# Reshaping a nanobody against a tRNA-binding arm

The target was a valyl-tRNA synthetase tRNA-binding arm domain-containing protein from Oceanospirillaceae, possibly just one domain of it.

Target sequence: MEVDIRMPELKDKGQEIARIHEEVARLEDEIHRISNKLNNEGFISRVPAAMIEKEQKKRSAFLKKQEKLKEMLTTISG

Starting nanobody: QVQLVESGGGLVQPGRSLRLSCAASGYDLSGRTDAWYRQAPGKQRELVASIYSGGSTFYADSVKGRFTISRDNGKNTVYLQMNSLKPEDTAVYYCNVHFRDYWGQGTQVTVSS

Residues are numbered sequentially along each chain, without an antibody numbering scheme. All structures and binding effects here were computed, not measured.

The site was mostly helical, including the target's stretches from Lys13 to His32 and from Glu67 to Ser77. In the binder's first recognition loop, CDR1, Arg32 hydrogen-bonded to target His32, and Thr33 to target Glu28. In CDR2, Tyr52 hydrogen-bonded to target His21 and lay against target Val24, Lys70 and Leu73, while Phe58 covered target Ile17, Leu73 and Ser77. His98 in CDR3 met target Asp29. From the framework, Leu47 touched target His21, and Asp61 formed a salt bridge with target Lys13.

## 1. Thr33Arg, His98Arg, Phe99Gly

With Thr33Arg, His98Arg and Phe99Gly, computed binding went down from the starting design, which remained the current lead. The variant could not be placed reliably on the target. Arginine might seem suited to the target's acidic Glu28 and Asp29, but it may have been too long to replace the compact Thr33. Glycine may also have loosened CDR3.

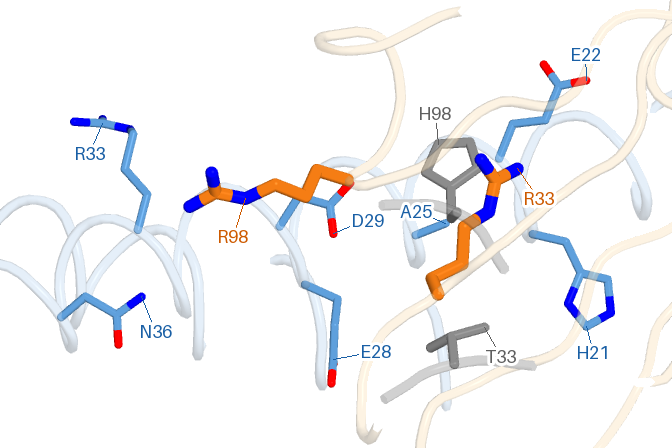
Thr33Arg and His98Arg near target Ala25, Glu28 and Asp29, with old side chains gray, new ones orange and target residues blue. Dashes in these pictures mark polar contacts in a single prediction; only those that persist from model to model count as bonds in the text.

## 2. Thr33Ser, Ser53Asp, Ser56Asp

Thr33Ser, Ser53Asp and Ser56Asp came out ahead in the prediction and were carried forward. In CDR2, Asp56 turned a glancing contact with target Lys70 into a salt bridge, plausibly outweighing repulsion from nearby target Glu67. Binder Ser33 kept both hydrogen bonds to target Glu28 but lost the packing against target Ala25, and Asp53 only grazed the surface. Elsewhere, binder Phe99 replaced Leu47 against target His21, and contacts with target Ile17 and Lys13 lapsed.

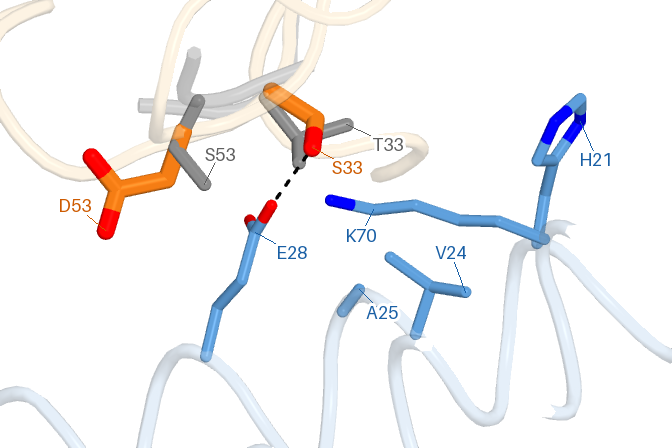
Thr33Ser and Ser53Asp beside target Ala25, Glu28 and Lys70.

## 3. Phe58Arg, Phe99Leu

Phe58Arg and Phe99Leu were predicted to diminish binding sharply and were dropped. The two rings had rested on target Leu73 and Ser77, and on target His21, respectively. No dependable complex emerged, perhaps because charged arginine suited the largely hydrophobic patch poorly, though either change could have contributed.

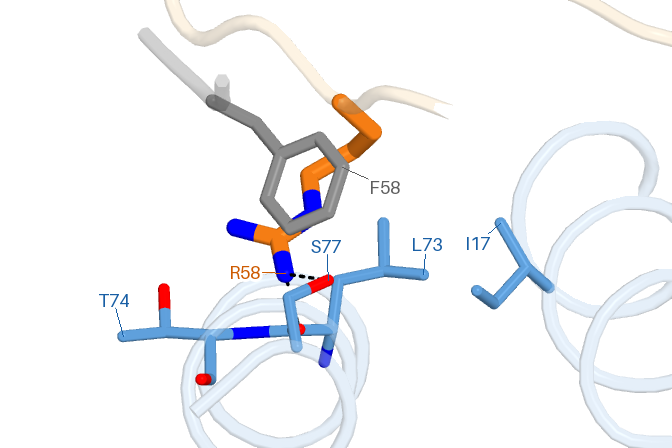
Phe58Arg facing target Ile17, Leu73 and Ser77.

## 4. Gly31Asn, Asp34Val

Gly31Asn and Asp34Val sent computed binding up, and this variant became the current lead. Where glycine had hardly reached the target, Asn31 in CDR1 packed against target His32 and made a backbone hydrogen bond with it. Binder Val34 had no lasting contact, so any effect was probably indirect. Binder Ser33 now reached target Ala25, while Ala35 and Leu47 took over from Phe99 at target His21.

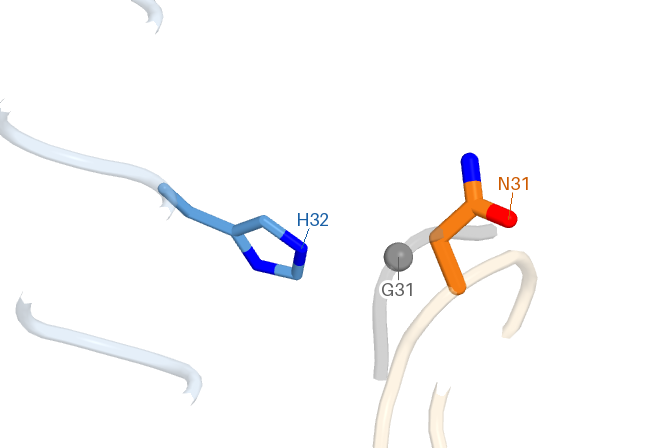
Gly31Asn next to target His32.

## 5. Ser33Lys, Tyr52Leu, Phe58Val

The combination of Ser33Lys, Tyr52Leu and Phe58Val came out far behind the current lead in the prediction. Its placement was uncertain, but several costs seemed likely. Leucine lacked the hydroxyl that Tyr52 offered target His21, valine could cover less of target Ile17 and Leu73, and lysine may have crowded target Ala25 and Glu28.

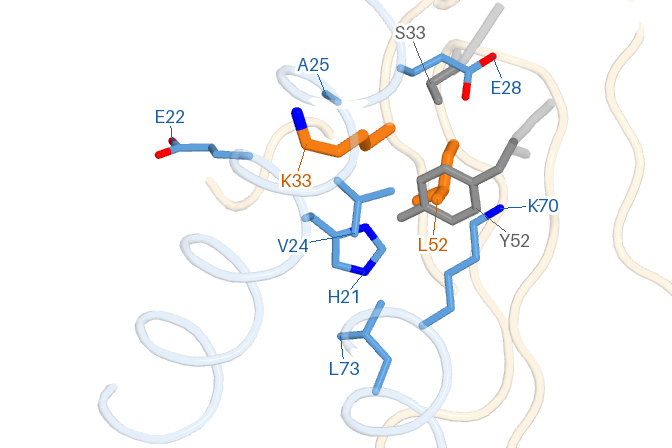
Tyr52Leu and Ser33Lys among target His21, Val24, Glu28 and Lys70.

## 6. Leu29Ile, Arg100Pro

Leu29Ile and Arg100Pro were predicted to boost binding, and both joined the current lead. Neither position held a steady target contact before or after, yet binder Phe99 gained packing against target Ala25 and Arg26. Proline restricts the backbone and may have settled its CDR3 neighbour, although its effect was not separated from that of Ile29 in CDR1.

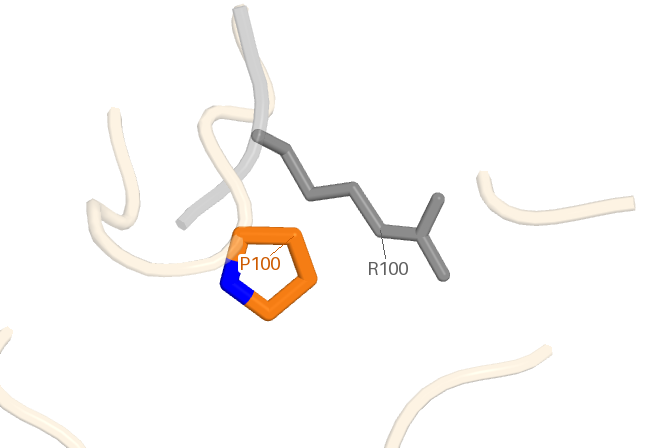
Arg100Pro, with no target residue near enough to draw.

## 7. Asp56Asn, Phe58Leu, Phe99Ile

After Asp56Asn, Phe58Leu and Phe99Ile, computed binding went down steeply, and the current lead stood. No reliable arrangement was found. Neutral asparagine could not preserve the salt bridge to target Lys70, and removing both rings may have weakened packing around target Leu73 and Arg26.

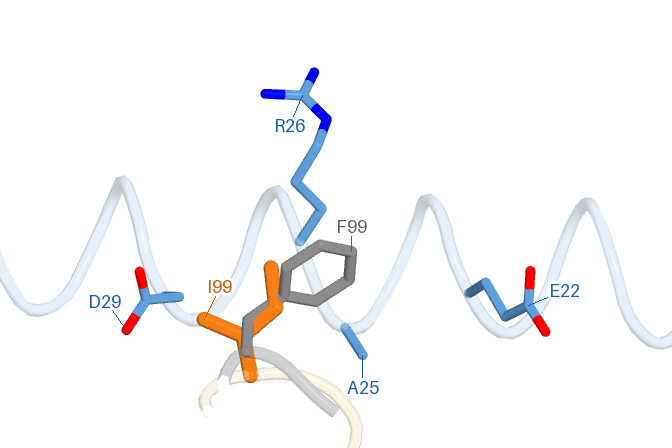
Phe99Ile alongside target Ala25, Arg26 and Asp29.

## 8. Asn31Tyr, Phe99Asp

Asn31Tyr with Phe99Asp fell far behind in the prediction and was set aside. With no trustworthy complex to inspect, one possible cause was repulsion between the new aspartate and target Asp29, which Phe99 had touched. The bulky tyrosine could also have disturbed the contact with target His32.

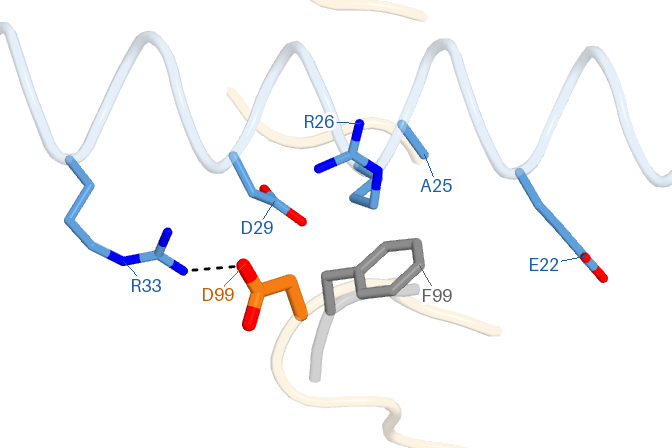
Phe99Asp near target Glu22, Arg26 and Asp29.

## 9. Arg32Lys, Tyr59Phe, Phe99Val

Arg32Lys, Tyr59Phe and Phe99Val were predicted to diminish binding greatly, leaving the current lead in place. Binder Lys32 kept arginine's salt bridge to target Asp29, and Phe59 in CDR2 still only brushed target Ser77. Val99 lost target Ala25 but retained target Arg26 and Asp29. These small differences did not explain so large a drop.

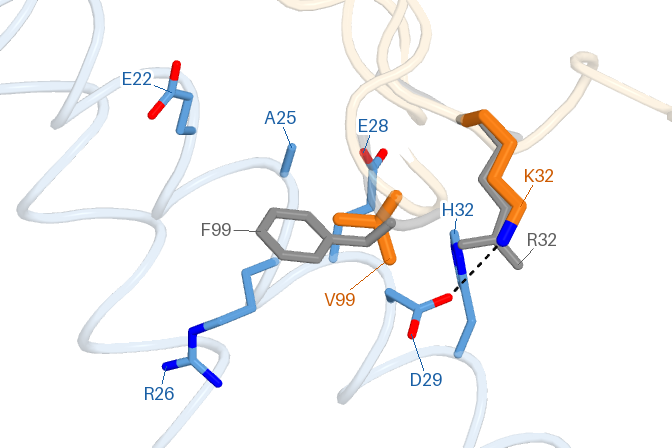
Phe99Val and Arg32Lys with target Ala25, Arg26, Asp29 and His32.

## 10. Phe58Gly, His98Tyr, Phe99Leu

For Phe58Gly, His98Tyr and Phe99Leu, computed binding went far down, and none was kept. The binder had no well-defined position. Glycine removed the whole side chain that had covered target Ile17 and Leu73, a likely cost, while the CDR3 changes may have upset packing from target Glu22 to Asp29.

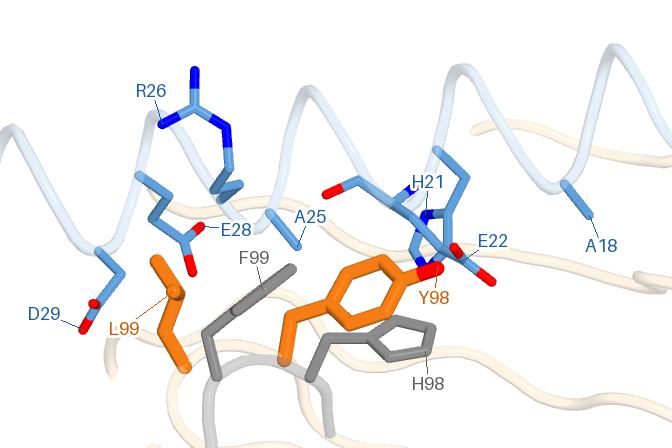
His98Tyr and Phe99Leu, laid onto the earlier design's pose, near target Glu22, Ala25 and Arg26.

## 11. Ala35Asn, Asp56Ser, Tyr59His

Ala35Asn, Asp56Ser and Tyr59His came out far behind the current lead in the prediction, without a credible binding geometry. As in step 7, the charge paired with target Lys70 was removed, again alongside other changes. Asparagine may also have been too large or polar for alanine's place against target His21.

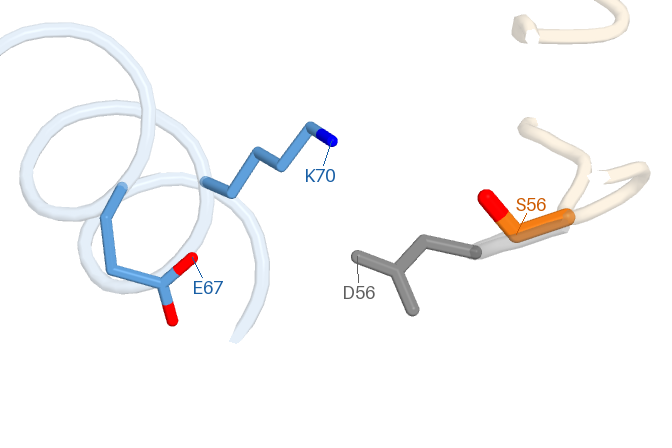
Asp56Ser beside target Glu67 and Lys70.

## 12. Asp28Thr, Tyr59Phe, Phe99Val

With Asp28Thr, Tyr59Phe and Phe99Val, computed binding went up, and all three entered the current lead. Binder position 28, in CDR1, made no stable contact with either side chain, and Phe59 and Val99 behaved as in step 9. The two variants differed only at binder positions 28 and 32, suggesting that Thr28 helped indirectly, that Lys32 had hurt, or both. The contacts could not settle which.

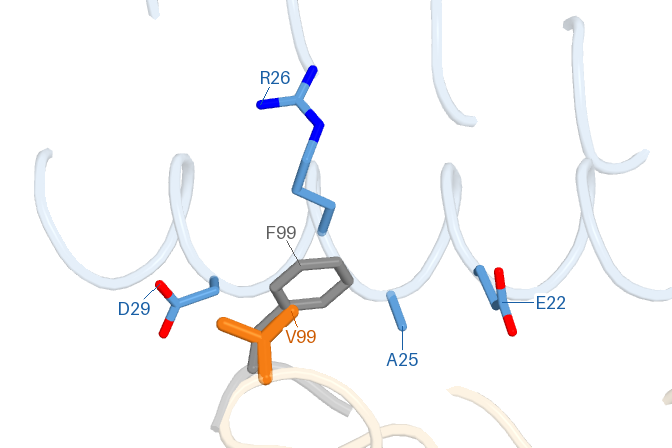
Phe99Val facing target Ala25, Arg26 and Asp29.

## 13. Asp53Ser, His98Tyr

Asp53Ser and His98Tyr were predicted to diminish binding severely and were discarded. By now binder Asp53 had a backbone hydrogen bond with target Glu28, despite their like charges, and a hydrogen bond to target His32. Serine may have been too short for the latter, or tyrosine too large for His98's place against target Glu22 and Ala25. The modelled complex was too uncertain to tell.

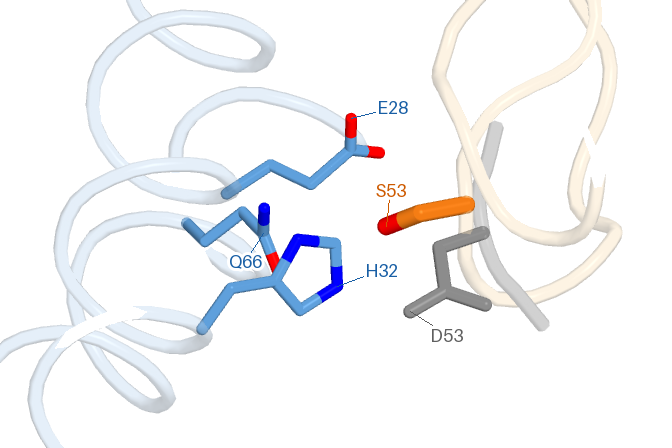
Asp53Ser, overlaid on the earlier design's pose, near target Glu28 and His32.

## 14. Asn31Asp, Tyr52Phe

Asn31Asp and Tyr52Phe took computed binding far below that of the current lead. Lacking the hydroxyl, Phe52 lost the hydrogen bond to target His21, and it no longer reached target Leu73. Binder Ser50 picked up a bond to that histidine, but binder Ser33, Ala35 and Asp56 each lost packing. Asp31 kept its contacts with target His32, which made the missing hydroxyl the likelier cause, though extra negative charge near an acidic surface could also have hurt.

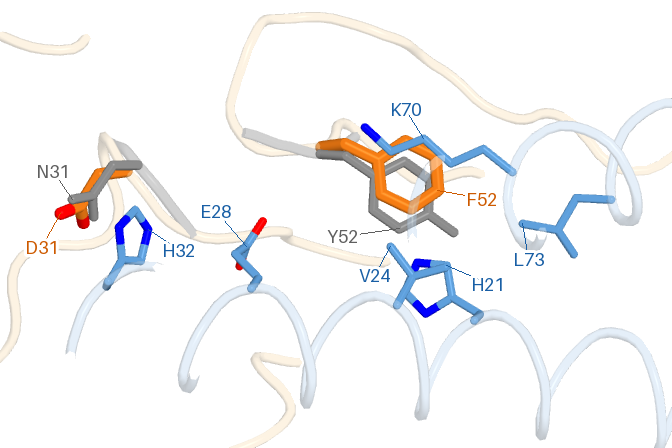
Tyr52Phe and Asn31Asp among target His21, Val24, His32 and Leu73.

## 15. Asp53Tyr, Val99Tyr

The pair Asp53Tyr and Val99Tyr came out behind in the prediction and was not adopted. Tyr53 removed the like-charge pairing with target Glu28 but traded the hydrogen bond to target His32 for packing. Tyr99 reached target Ala25 as binder Ser33 lost it. The added bulk apparently did not repay the lost interactions.

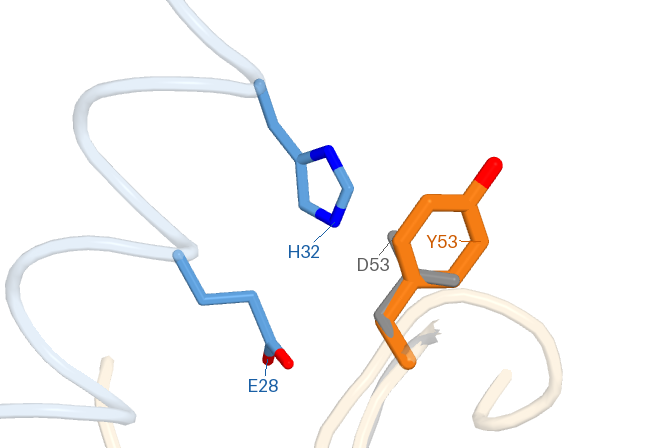
Asp53Tyr next to target Glu28 and His32.

## 16. Ser50Leu, Tyr52Ser

Ser50Leu and Tyr52Ser were predicted to diminish binding heavily, so the current lead stayed. No convincing complex was obtained. Serine probably could not fill tyrosine's space among target His21, Val24, Lys70 and Leu73, and nearby Leu50 in CDR2 may have crowded the histidine.

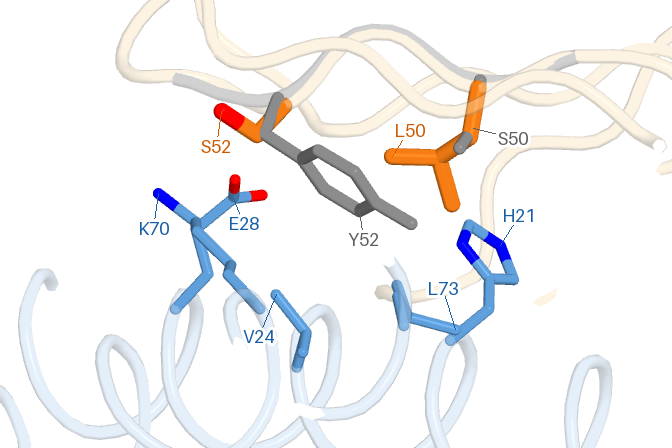
Tyr52Ser and Ser50Leu, placed on the earlier design's pose, near target His21, Val24, Lys70 and Leu73.

## The resulting design

The best design came from step 12 and combined the changes of steps 2, 4, 6 and 12. Its computed binding was far above that of the starting nanobody, and its interface was modelled with confidence.

Final nanobody: QVQLVESGGGLVQPGRSLRLSCAASGYTISNRSVAWYRQAPGKQRELVASIYDGGDTFFADSVKGRFTISRDNGKNTVYLQMNSLKPEDTAVYYCNVHVPDYWGQGTQVTVSS

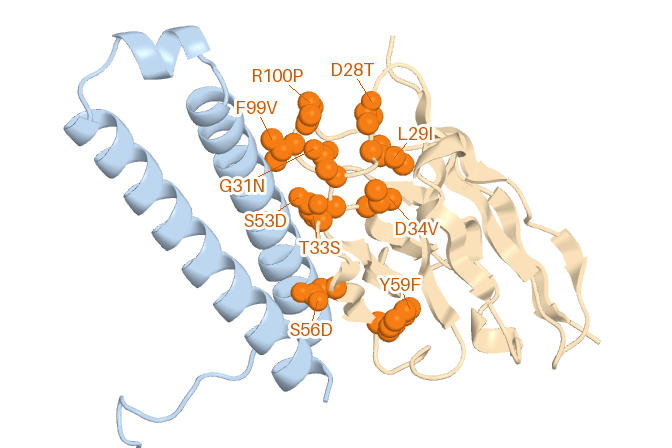
The final complex, with the target pale blue, the binder pale orange and side chains that differ from the start as orange spheres.

## What this target wants

Every step bundled changes, so preferences at single positions remain inferences. In CDR2, the predictions favored two aromatic anchors: Tyr52, hydrogen-bonded to target His21, and Phe58, covering target Ile17 and Leu73. They also favored aspartates with specific partners, Asp53 with target His32 and Asp56 with target Lys70.

In CDR1, they favored polar Asn31 at target His32, positive Arg32 at target Asp29, and the small Ser33 and Ala35 at target Glu28 and His21, respectively. In CDR3, His98 and a nonpolar residue at 99 lay along the target helix, followed by Pro100. Framework Leu47, Asp61 and Lys64 added contacts with target His21, Lys13 and Ser77.

The predictions argued against variants that replaced either anchor, removed either CDR2 aspartate, put a long cation at binder position 33, enlarged His98, or placed glycine or aspartate at 99.